Side-chain requirements for a minibinder against a bacterial nucleotidyltransferase domain

A surface that mixes exposed hydrocarbon with charged groups poses a chemical problem: a binder must cover the nonpolar side chains without stranding the neighbouring charges away from water or a partner. The site examined here, on a nucleotidyltransferase domain-containing protein from a Planctomycetota bacterium, was of this kind. It combined a helix, bearing methionines among acidic and basic residues, with a largely hydrophobic strand and nearby loops.

Target sequence: MKTRNANLSSRTPDSCVVELREMLQEVLGDDFVRLYHYGSRVEGGADPESDYDVLCVTRRPLSRRQKDEIMDRRMDIELSHAVLFDLHFRHGGQTNSASLLYSPFMDHVISEGIVV

Starting 71-residue minibinder: VNLTPAQIRMAKRGRRKADRENPAAWRYFRRLLRELLGLGPKPGDDEDYDYEANADPEVAELIEQLRALIA

Here is the predicted structure of the unmutated complex.
């Protein structure tokens, strides 16, 4: 059986997105499923000032406490690294096949992004 | 960028209020954050929307303090 790299654009994720994933895992616990990094910084063509495009898949919708905590703690990461995240969330109900959760946006993120 | 702890707390509070209340306020706040971080304009952020017509007083004060840091 021959195995090829499924994502040749995949590289070691930048430290800022690793810190973001670690923070999301702490805040979300068992609700954390996956963090994708996509967009120009992964796909090519980014300038150094481009936002970090990231999408977090969760099992359930975020609570207000989780939203507030994530909003605060992502800012700490953004300030310390001098970057901005463009952070989106999708929960399990949004990823089911019976809905528009398989939108062109989600298809792009899954096919062209990297798992952090 | 070197923000004091008080400035960081104010920025976090303003970020939450802008996100909750008004997308235009959030885009304006994001533009200020990009400037503080030494980042160039994001496509779509170059809108000249004057948030003052929509500002909550607490968000307006935060924005004034962030502008002072940039100046």
């Amino acid at each position: 059986m021959k195995t090829r790299n499924a994502n040749l654009s995949s590289r070691t994720p930048d430290s800022c997105v690793v810190e973001l994933r670690e923070m999301l895992q702490e805040v979300l616990g068992d609700d954390f499923v996956r963090l994708y990094h996509y967009g120009s910084r992964v796909e090519g063509g980014a300038d150094p000032e481009s936002d970090y495009d990231v999408l977090c898949v969760t099992r359930r919708p975020l609570s207000r406490r989780q939203k507030d905590e994530i909003m605060d703690r992502r800012m700490d990461i953004e300030l310390s690294h001098a970057v901005l995240f463009d952070l989106h969330f999708r929960h399990g109900g949004q990823t089911n096949s019976a809905s528009l959760l398989y939108s062109p946006f989600m298809d792009h993120v899954i096919s062209e992004g990297i798992v952090v | 960028v070197n923000l004091t702890p008080a400035q960081i707390r104010m920025a976090k509070r303003g970020r939450r209020k802008a996100d909750r209340e008004n997308p235009a306020a959030w885009r304006y706040f994001r533009r200020l954050l990009r400037e503080l971080l030494g980042l160039g304009p994001k496509p779509g952020d170059d809108e000249d929307y004057d948030y003052e017509a929509n500002a909550d007083p607490e968000v307006a004060e935060l924005i004034e303090q962030l502008r002072a840091l940039i100046a």

All structures were computer models, and effects on binding were predicted from their interfaces rather than measured. Each mutant was built from and compared with the best design so far, termed the reference.

In the starting design, the binder's first helix presented Lys12, Arg15, Arg16 and Asp19 to the target helix around Met71, Asp72 and Met75. The binder's second helix and the following loop placed Arg34, Leu37 and Leu39 against a target region comprising Glu49, Asp51, Ala82, Val83 and Leu84.

The first mutant combined R16W, L33N and R34F, and its predicted binding was reduced. Binder Arg16 and Arg34 had formed salt bridges with target Asp72 and Asp51, respectively, while Leu33 of the binder only grazed the surface. The mutant could not be placed reliably on the target. Aromatic rings cannot replace those ion pairs, which offered a plausible explanation, although the mutations were not tested separately.

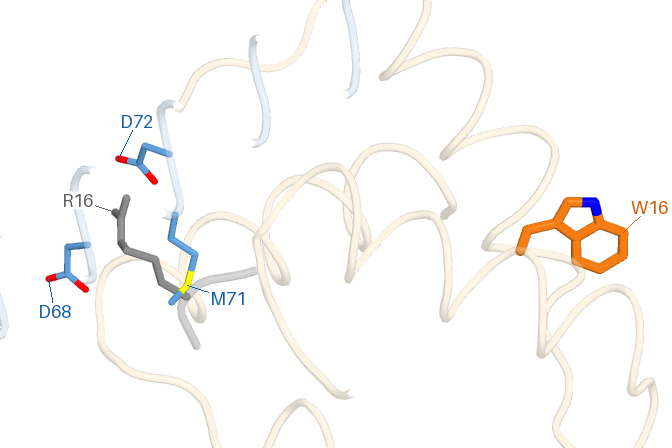
R16W beside target Asp68, Met71 and Asp72, with the old side chain in gray, the new one in orange and target residues in blue. Dashes in these pictures mark polar contacts in a single prediction; only those that persist from model to model count as bonds in the text.

The single mutation R15K also reduced predicted binding. Binder Arg15 had rested on target Met71 and Met75, close to the like charge of target Arg74. No dependable complex emerged with lysine, which may have preserved the repulsion while giving up the packing of arginine's flat guanidinium group.

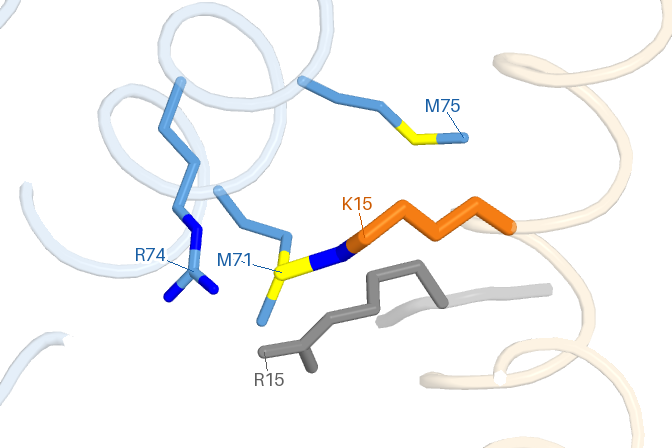
R15K with target Met71, Arg74 and Met75.

Predicted binding was likewise reduced when K12E, R15K and R16V were made together in the first helix. Binder Lys12 had paired with target Asp76, and binder Arg16 with target Asp72. The new arrangement was uncertain, but removing both cations and bringing a carboxylate toward these acids probably added to the cost already seen for R15K.

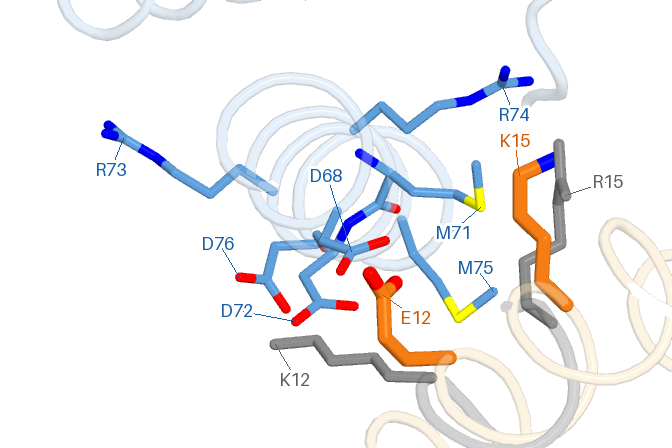
R15K and K12E opposite target Met71, Asp72, Arg74, Met75 and Asp76.

With R15Q, predicted binding was greatly improved. Binder Gln15 still lay against target Met71 and Met75, and it added a hydrogen bond to the Met71 backbone. In the binder's second helix, Trp26 gained contact with target Met71, and Arg30 formed a salt bridge with target Glu78, although it also approached target Arg74. The contrast with lysine suggested that position 15 suited a neutral hydrogen-bond donor, able to cover the methionines without repelling the target arginine. This mutant became the reference.

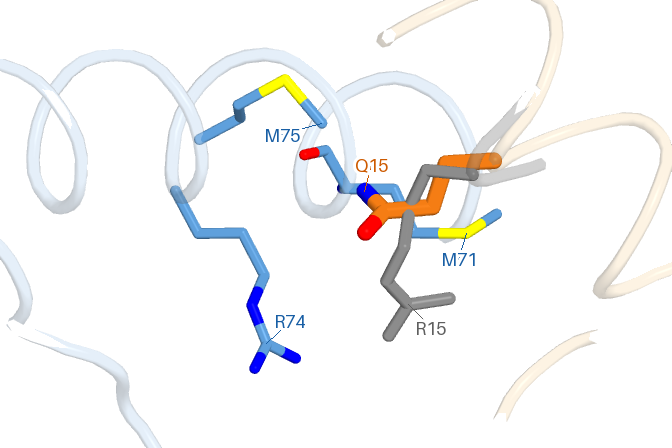
R15Q with target Met71, Arg74 and Met75.

Adding A11K, L33F and L39F greatly reduced predicted binding. Binder Ala11 had touched target Met75, and both leucines had met target Leu84. A charge beside the methionine or crowding by the rigid rings could have been responsible, but without a credible model of the complex these possibilities could not be distinguished.

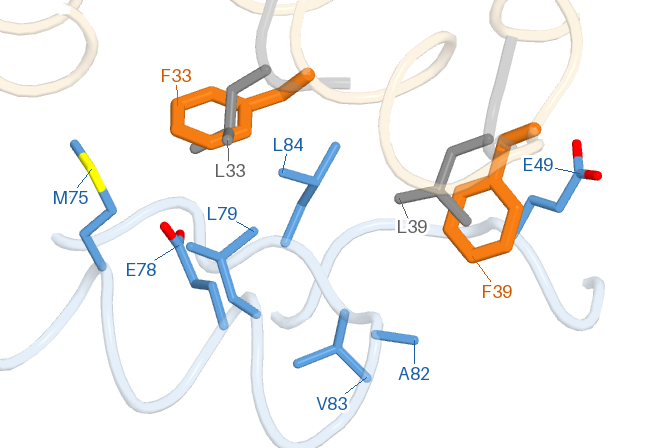
L39F and L33F near target Glu49, Met75, Val83 and Leu84.

The combination R16I, R30W and L33V left predicted binding greatly reduced. It removed the binder arginines that had paired with target Asp72 and Glu78, and shortened the leucine next to target Leu84. Binder Arg30 had also donated a hydrogen bond to the backbone of target Phe85. The mutant's position was unresolved, perhaps because hydrophobic replacements could not sustain this polar network.

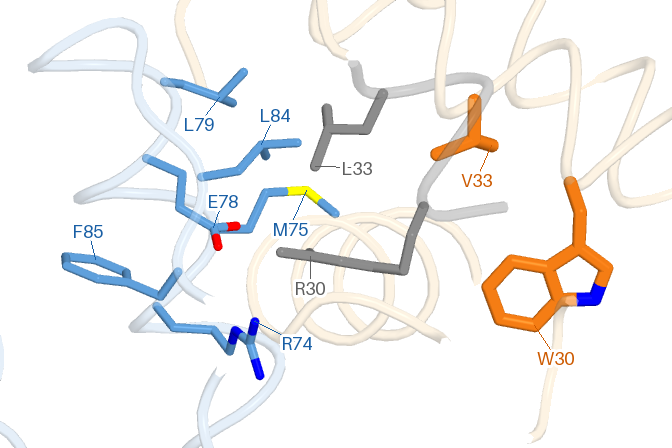
R30W and L33V near target Arg74, Glu78, Leu84 and Phe85.

K12M alone produced a large reduction in predicted binding. Binder Lys12 had lain along target Asp72 and formed a salt bridge with target Asp76, whereas the methionine mutant had no well-defined binding mode. Methionine has a similar reach but neither a charge nor a hydrogen-bond donor, so this acidic patch appeared to need a polar partner.

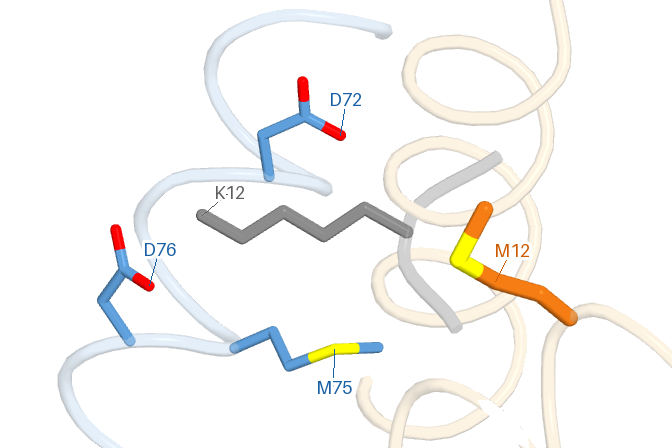
K12M with target Asp72, Met75 and Asp76.

For the mutant carrying Q15M, D19I and L39Q, predicted binding was again greatly reduced. The mutations eliminated the amide bonded to the backbone of target Met71, the carboxylate paired with target Lys67, and the leucine covering target Val83 and Leu84. No trustworthy structure resulted, and any of these exchanges between polar and nonpolar character might have contributed.

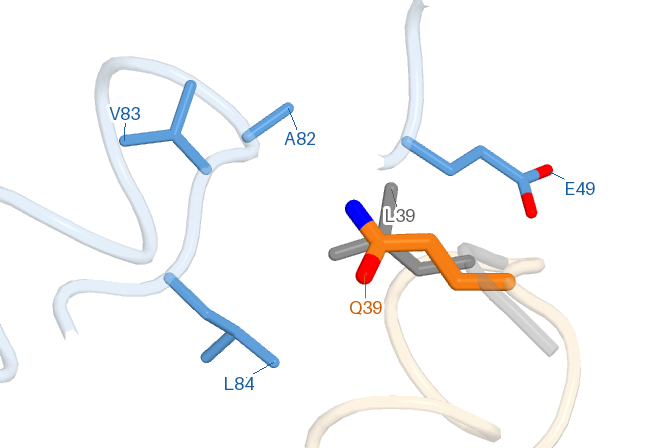
L39Q with target Glu49, Ala82, Val83 and Leu84.

R30K with L39M greatly reduced predicted binding. Binder Lys30 kept the hydrogen bond to the backbone of target Phe85 and touched target Leu84, but lacked arginine's salt bridge to target Glu78. Binder Met39 retained the same partners as leucine. Elsewhere, packing was lost between binder Arg16 and target Asp72, and between binder Trp26 and target Met71. Conserving charge and hydrophobicity thus seemed insufficient when side-chain shape changed.

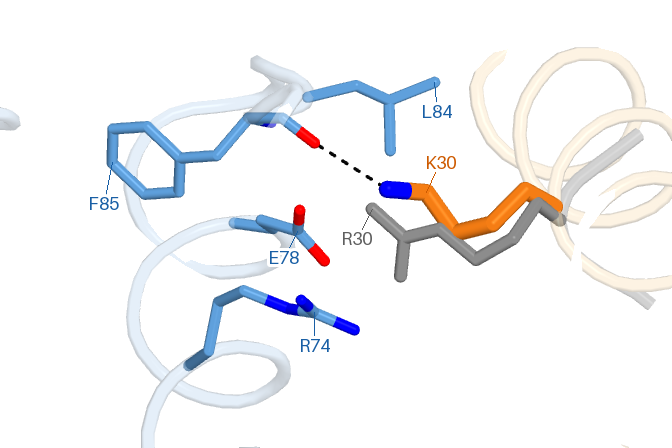
R30K with target Arg74, Glu78, Leu84 and Phe85.

When K12Q and G40P were introduced, predicted binding was improved. Binder Gln12 replaced the salt bridge to target Asp76 with a hydrogen bond, donated another to the backbone of target Asp72, and lay against target Asp72 and Met75. In the binder loop, Pro40 contacted target Glu49, where the reference's glycine had no consistent partner, although binder Leu33 lost contact with target Leu84. Glutamine may have supplied the polar bonding that methionine could not, and proline may have stiffened the loop. Their contributions were not separated, and both were carried into the new reference.

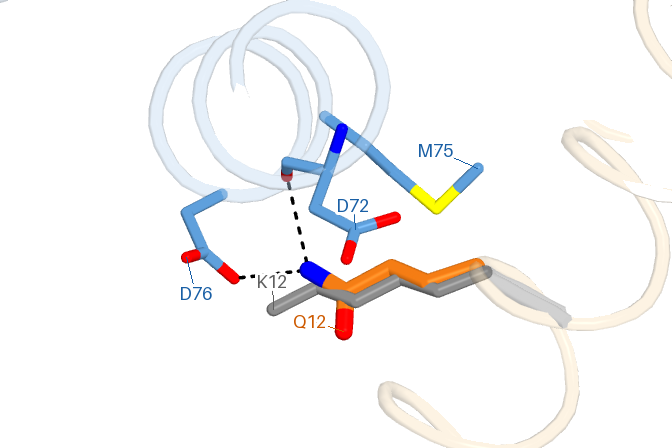
K12Q with target Asp72, Met75 and Asp76.

Q15S and K42L together greatly reduced predicted binding. Binder Ser15 scarcely reached target Met71 and Met75 and lacked glutamine's backbone hydrogen bond, while binder Leu42 could not maintain lysine's salt bridge to target Asp51. Contacts with target Arg64 and Val83 were also lost. Position 15 probably required length as well as neutral polarity, though the loop mutation confounded that reading.

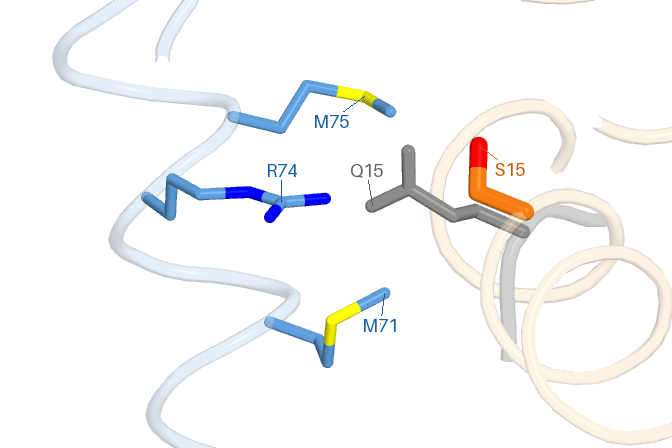
Q15S with target Met71, Arg74 and Met75.

Predicted binding was essentially unchanged by D45E. Neither acid at this binder loop position engaged the target consistently. A salt bridge appeared between binder Lys42 and target Asp86 without evident benefit, and the mutation was not retained.

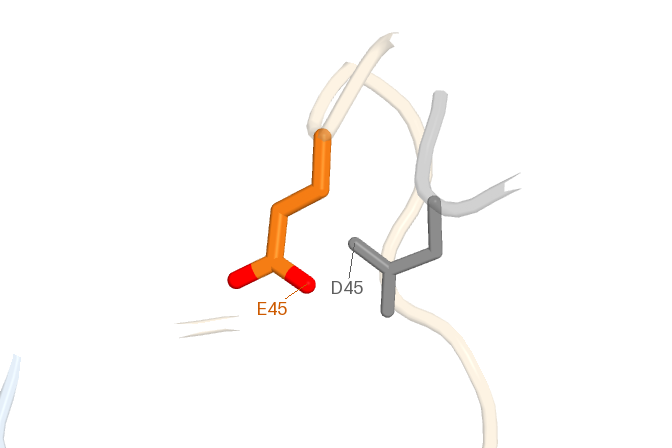
D45E in a binder loop, with no target residue near enough to be drawn.

The pair R16G and W26Q brought a large reduction in predicted binding. Binder Arg16 had lain across target Asp68 and Asp72, pairing with the latter, and binder Trp26 had covered target Met71. The mutant could not be positioned with confidence. Both mutations removed substantial contact surface, and glycine may also have destabilized the first helix.

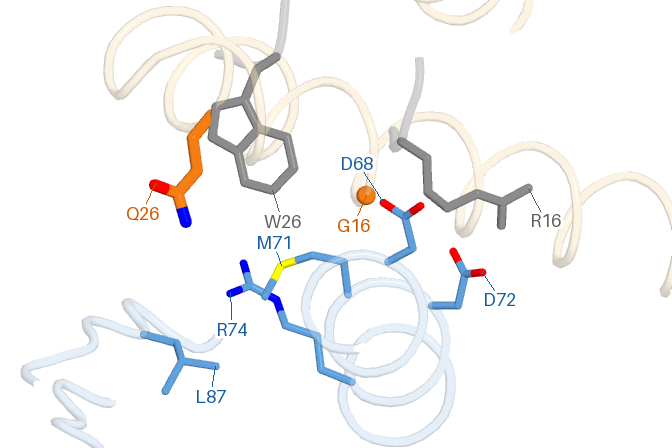
R16G and W26Q near target Asp68, Met71 and Asp72.

The mutant bearing A11L, D56S and E64A showed improved predicted binding. Binder Leu11 contacted target Met75, as alanine had, but offered a larger nonpolar surface. Binder Leu33 regained target Leu84, while binder Arg20 ceased to rest against target Arg64. Binder positions 56, in a loop, and 64, in the third helix, made no persistent target contact before or after. Fuller coverage of the methionine was a reasonable explanation, but A11L was not tested alone. All three mutations entered the reference.

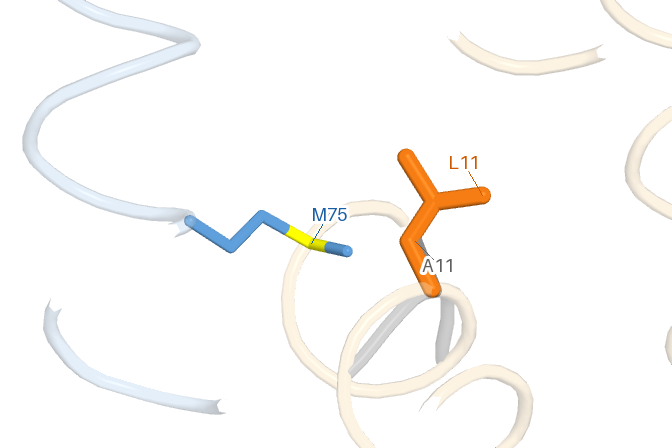
A11L beside target Met75.

On this background, L39S greatly reduced predicted binding. Leu39 had extended from the binder loop onto target Val83 and Leu84, and no reliable complex was obtained with serine. A small hydroxyl-bearing side chain presumably left this hydrophobic strand uncovered.

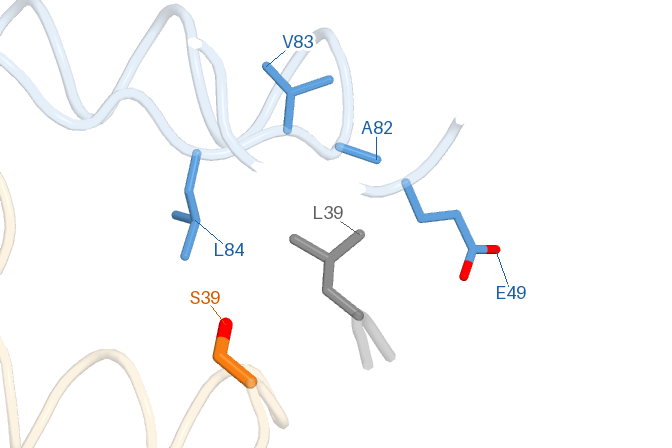
L39S with target Glu49, Ala82, Val83 and Leu84.

Predicted binding was also greatly reduced by R34D. Binder Arg34 had both paired with target Asp51 and leaned on target Leu84. Although the mutant's contacts could not be established, aspartate would be expected to repel the target acid and to offer the leucine little surface.

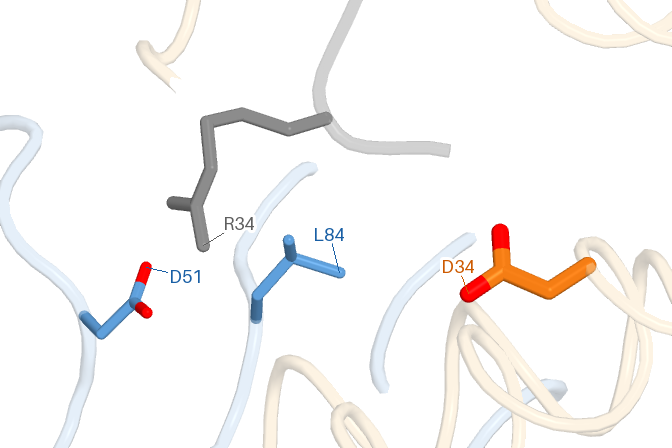
R34D with target Asp51 and Leu84.

K17A, E21S and L62A, made together, greatly reduced predicted binding. None of these binder residues, in the first and third helices, had been in regular contact with the target, and the mutant gave no convincing complex. The contacts did not explain this result, though an effect on the binder's own fold was possible.

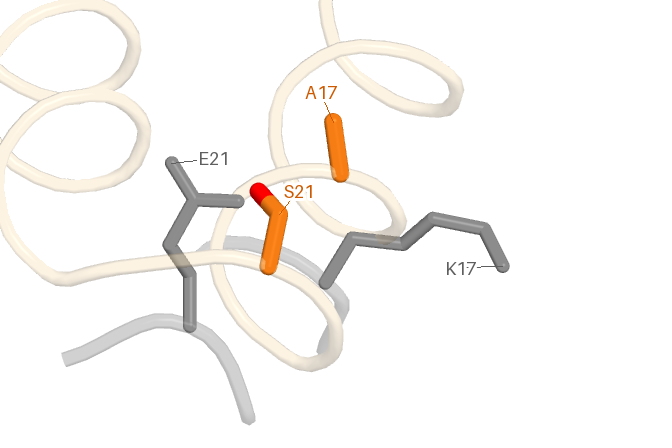
K17A and E21S, with no target residue near enough to be drawn.

With L3F and R34Q, predicted binding was greatly reduced. Binder Leu3 had contacted target Leu79, and binder Arg34 had supplied the countercharge to target Asp51. The mutant's placement was uncertain. A neutral amide may have been inadequate at position 34, but a poorly fitting phenylalanine could not be excluded.

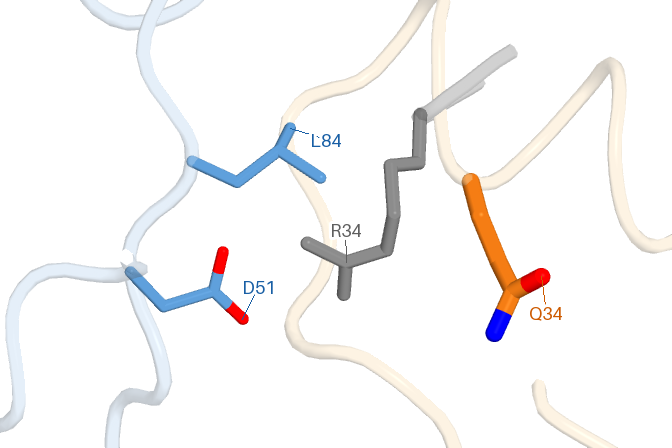
R34Q with target Asp51 and Leu84.

Combining R30M, L37V and L39E greatly reduced predicted binding. Binder Arg30 had engaged target Glu78 and Phe85, binder Leu37 had sat among target Leu79, Ala82 and Leu84, and binder Leu39 had covered the target strand. No clear binding mode remained, plausibly reflecting lost polar bonds, a shorter hydrophobic side chain and a charge placed against nonpolar surface.

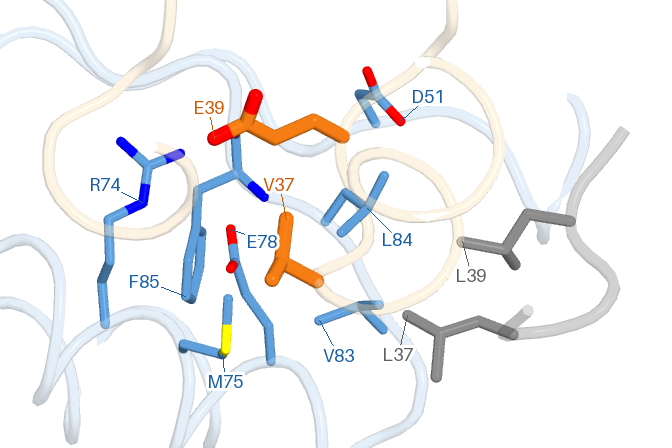
L37V and L39E near target Met75, Glu78, Val83 and Leu84.

The best design overall carried A11L, K12Q, R15Q, G40P, D56S and E64A. Its interface was modelled with confidence, and its predicted binding was greatly improved over that of the starting design.

Final sequence: VNLTPAQIRMLQRGQRKADRENPAAWRYFRRLLRELLGLPPKPGDDEDYDYEANASPEVAELIAQLRALIA

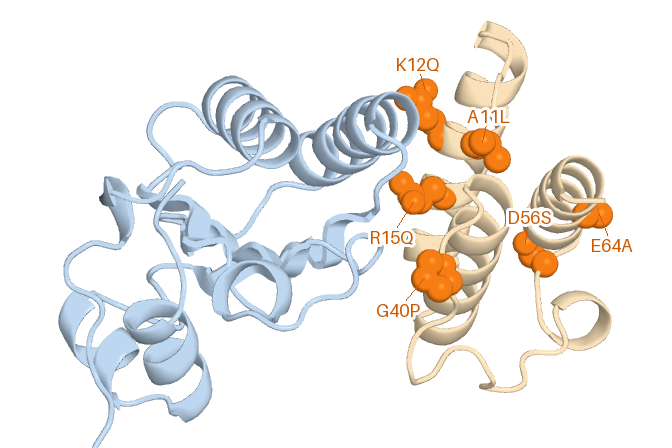
The final complex, with the target in pale blue, the binder in pale orange and side chains that differ from the start as orange spheres.

Taken together, the predictions favored a binder that met the target's methionine-bearing helix with neutral amides and nonpolar surface. The clearest preference was for glutamine at binder position 15, able to reach the backbone of target Met71 without bringing a cation near target Arg74. Binder Gln12, Leu11 and Pro40 were supported only as parts of combinations. The favored interface also kept binder Trp26 on target Met71 and binder leucines 33, 37 and 39 around target Leu84. Bordering this packing, binder Arg16 paired with target Asp72, binder Arg30 with target Glu78, and binder Arg34 and Lys42 with target Asp51.

Among single mutations of the binder, the predictions argued against lysine at 15, methionine at 12, an acid at 34 and a small polar residue at 39. The combined mutants further cautioned against replacing the arginines at 16, 30 and 34, and against assuming that helical positions outside the interface were free to change.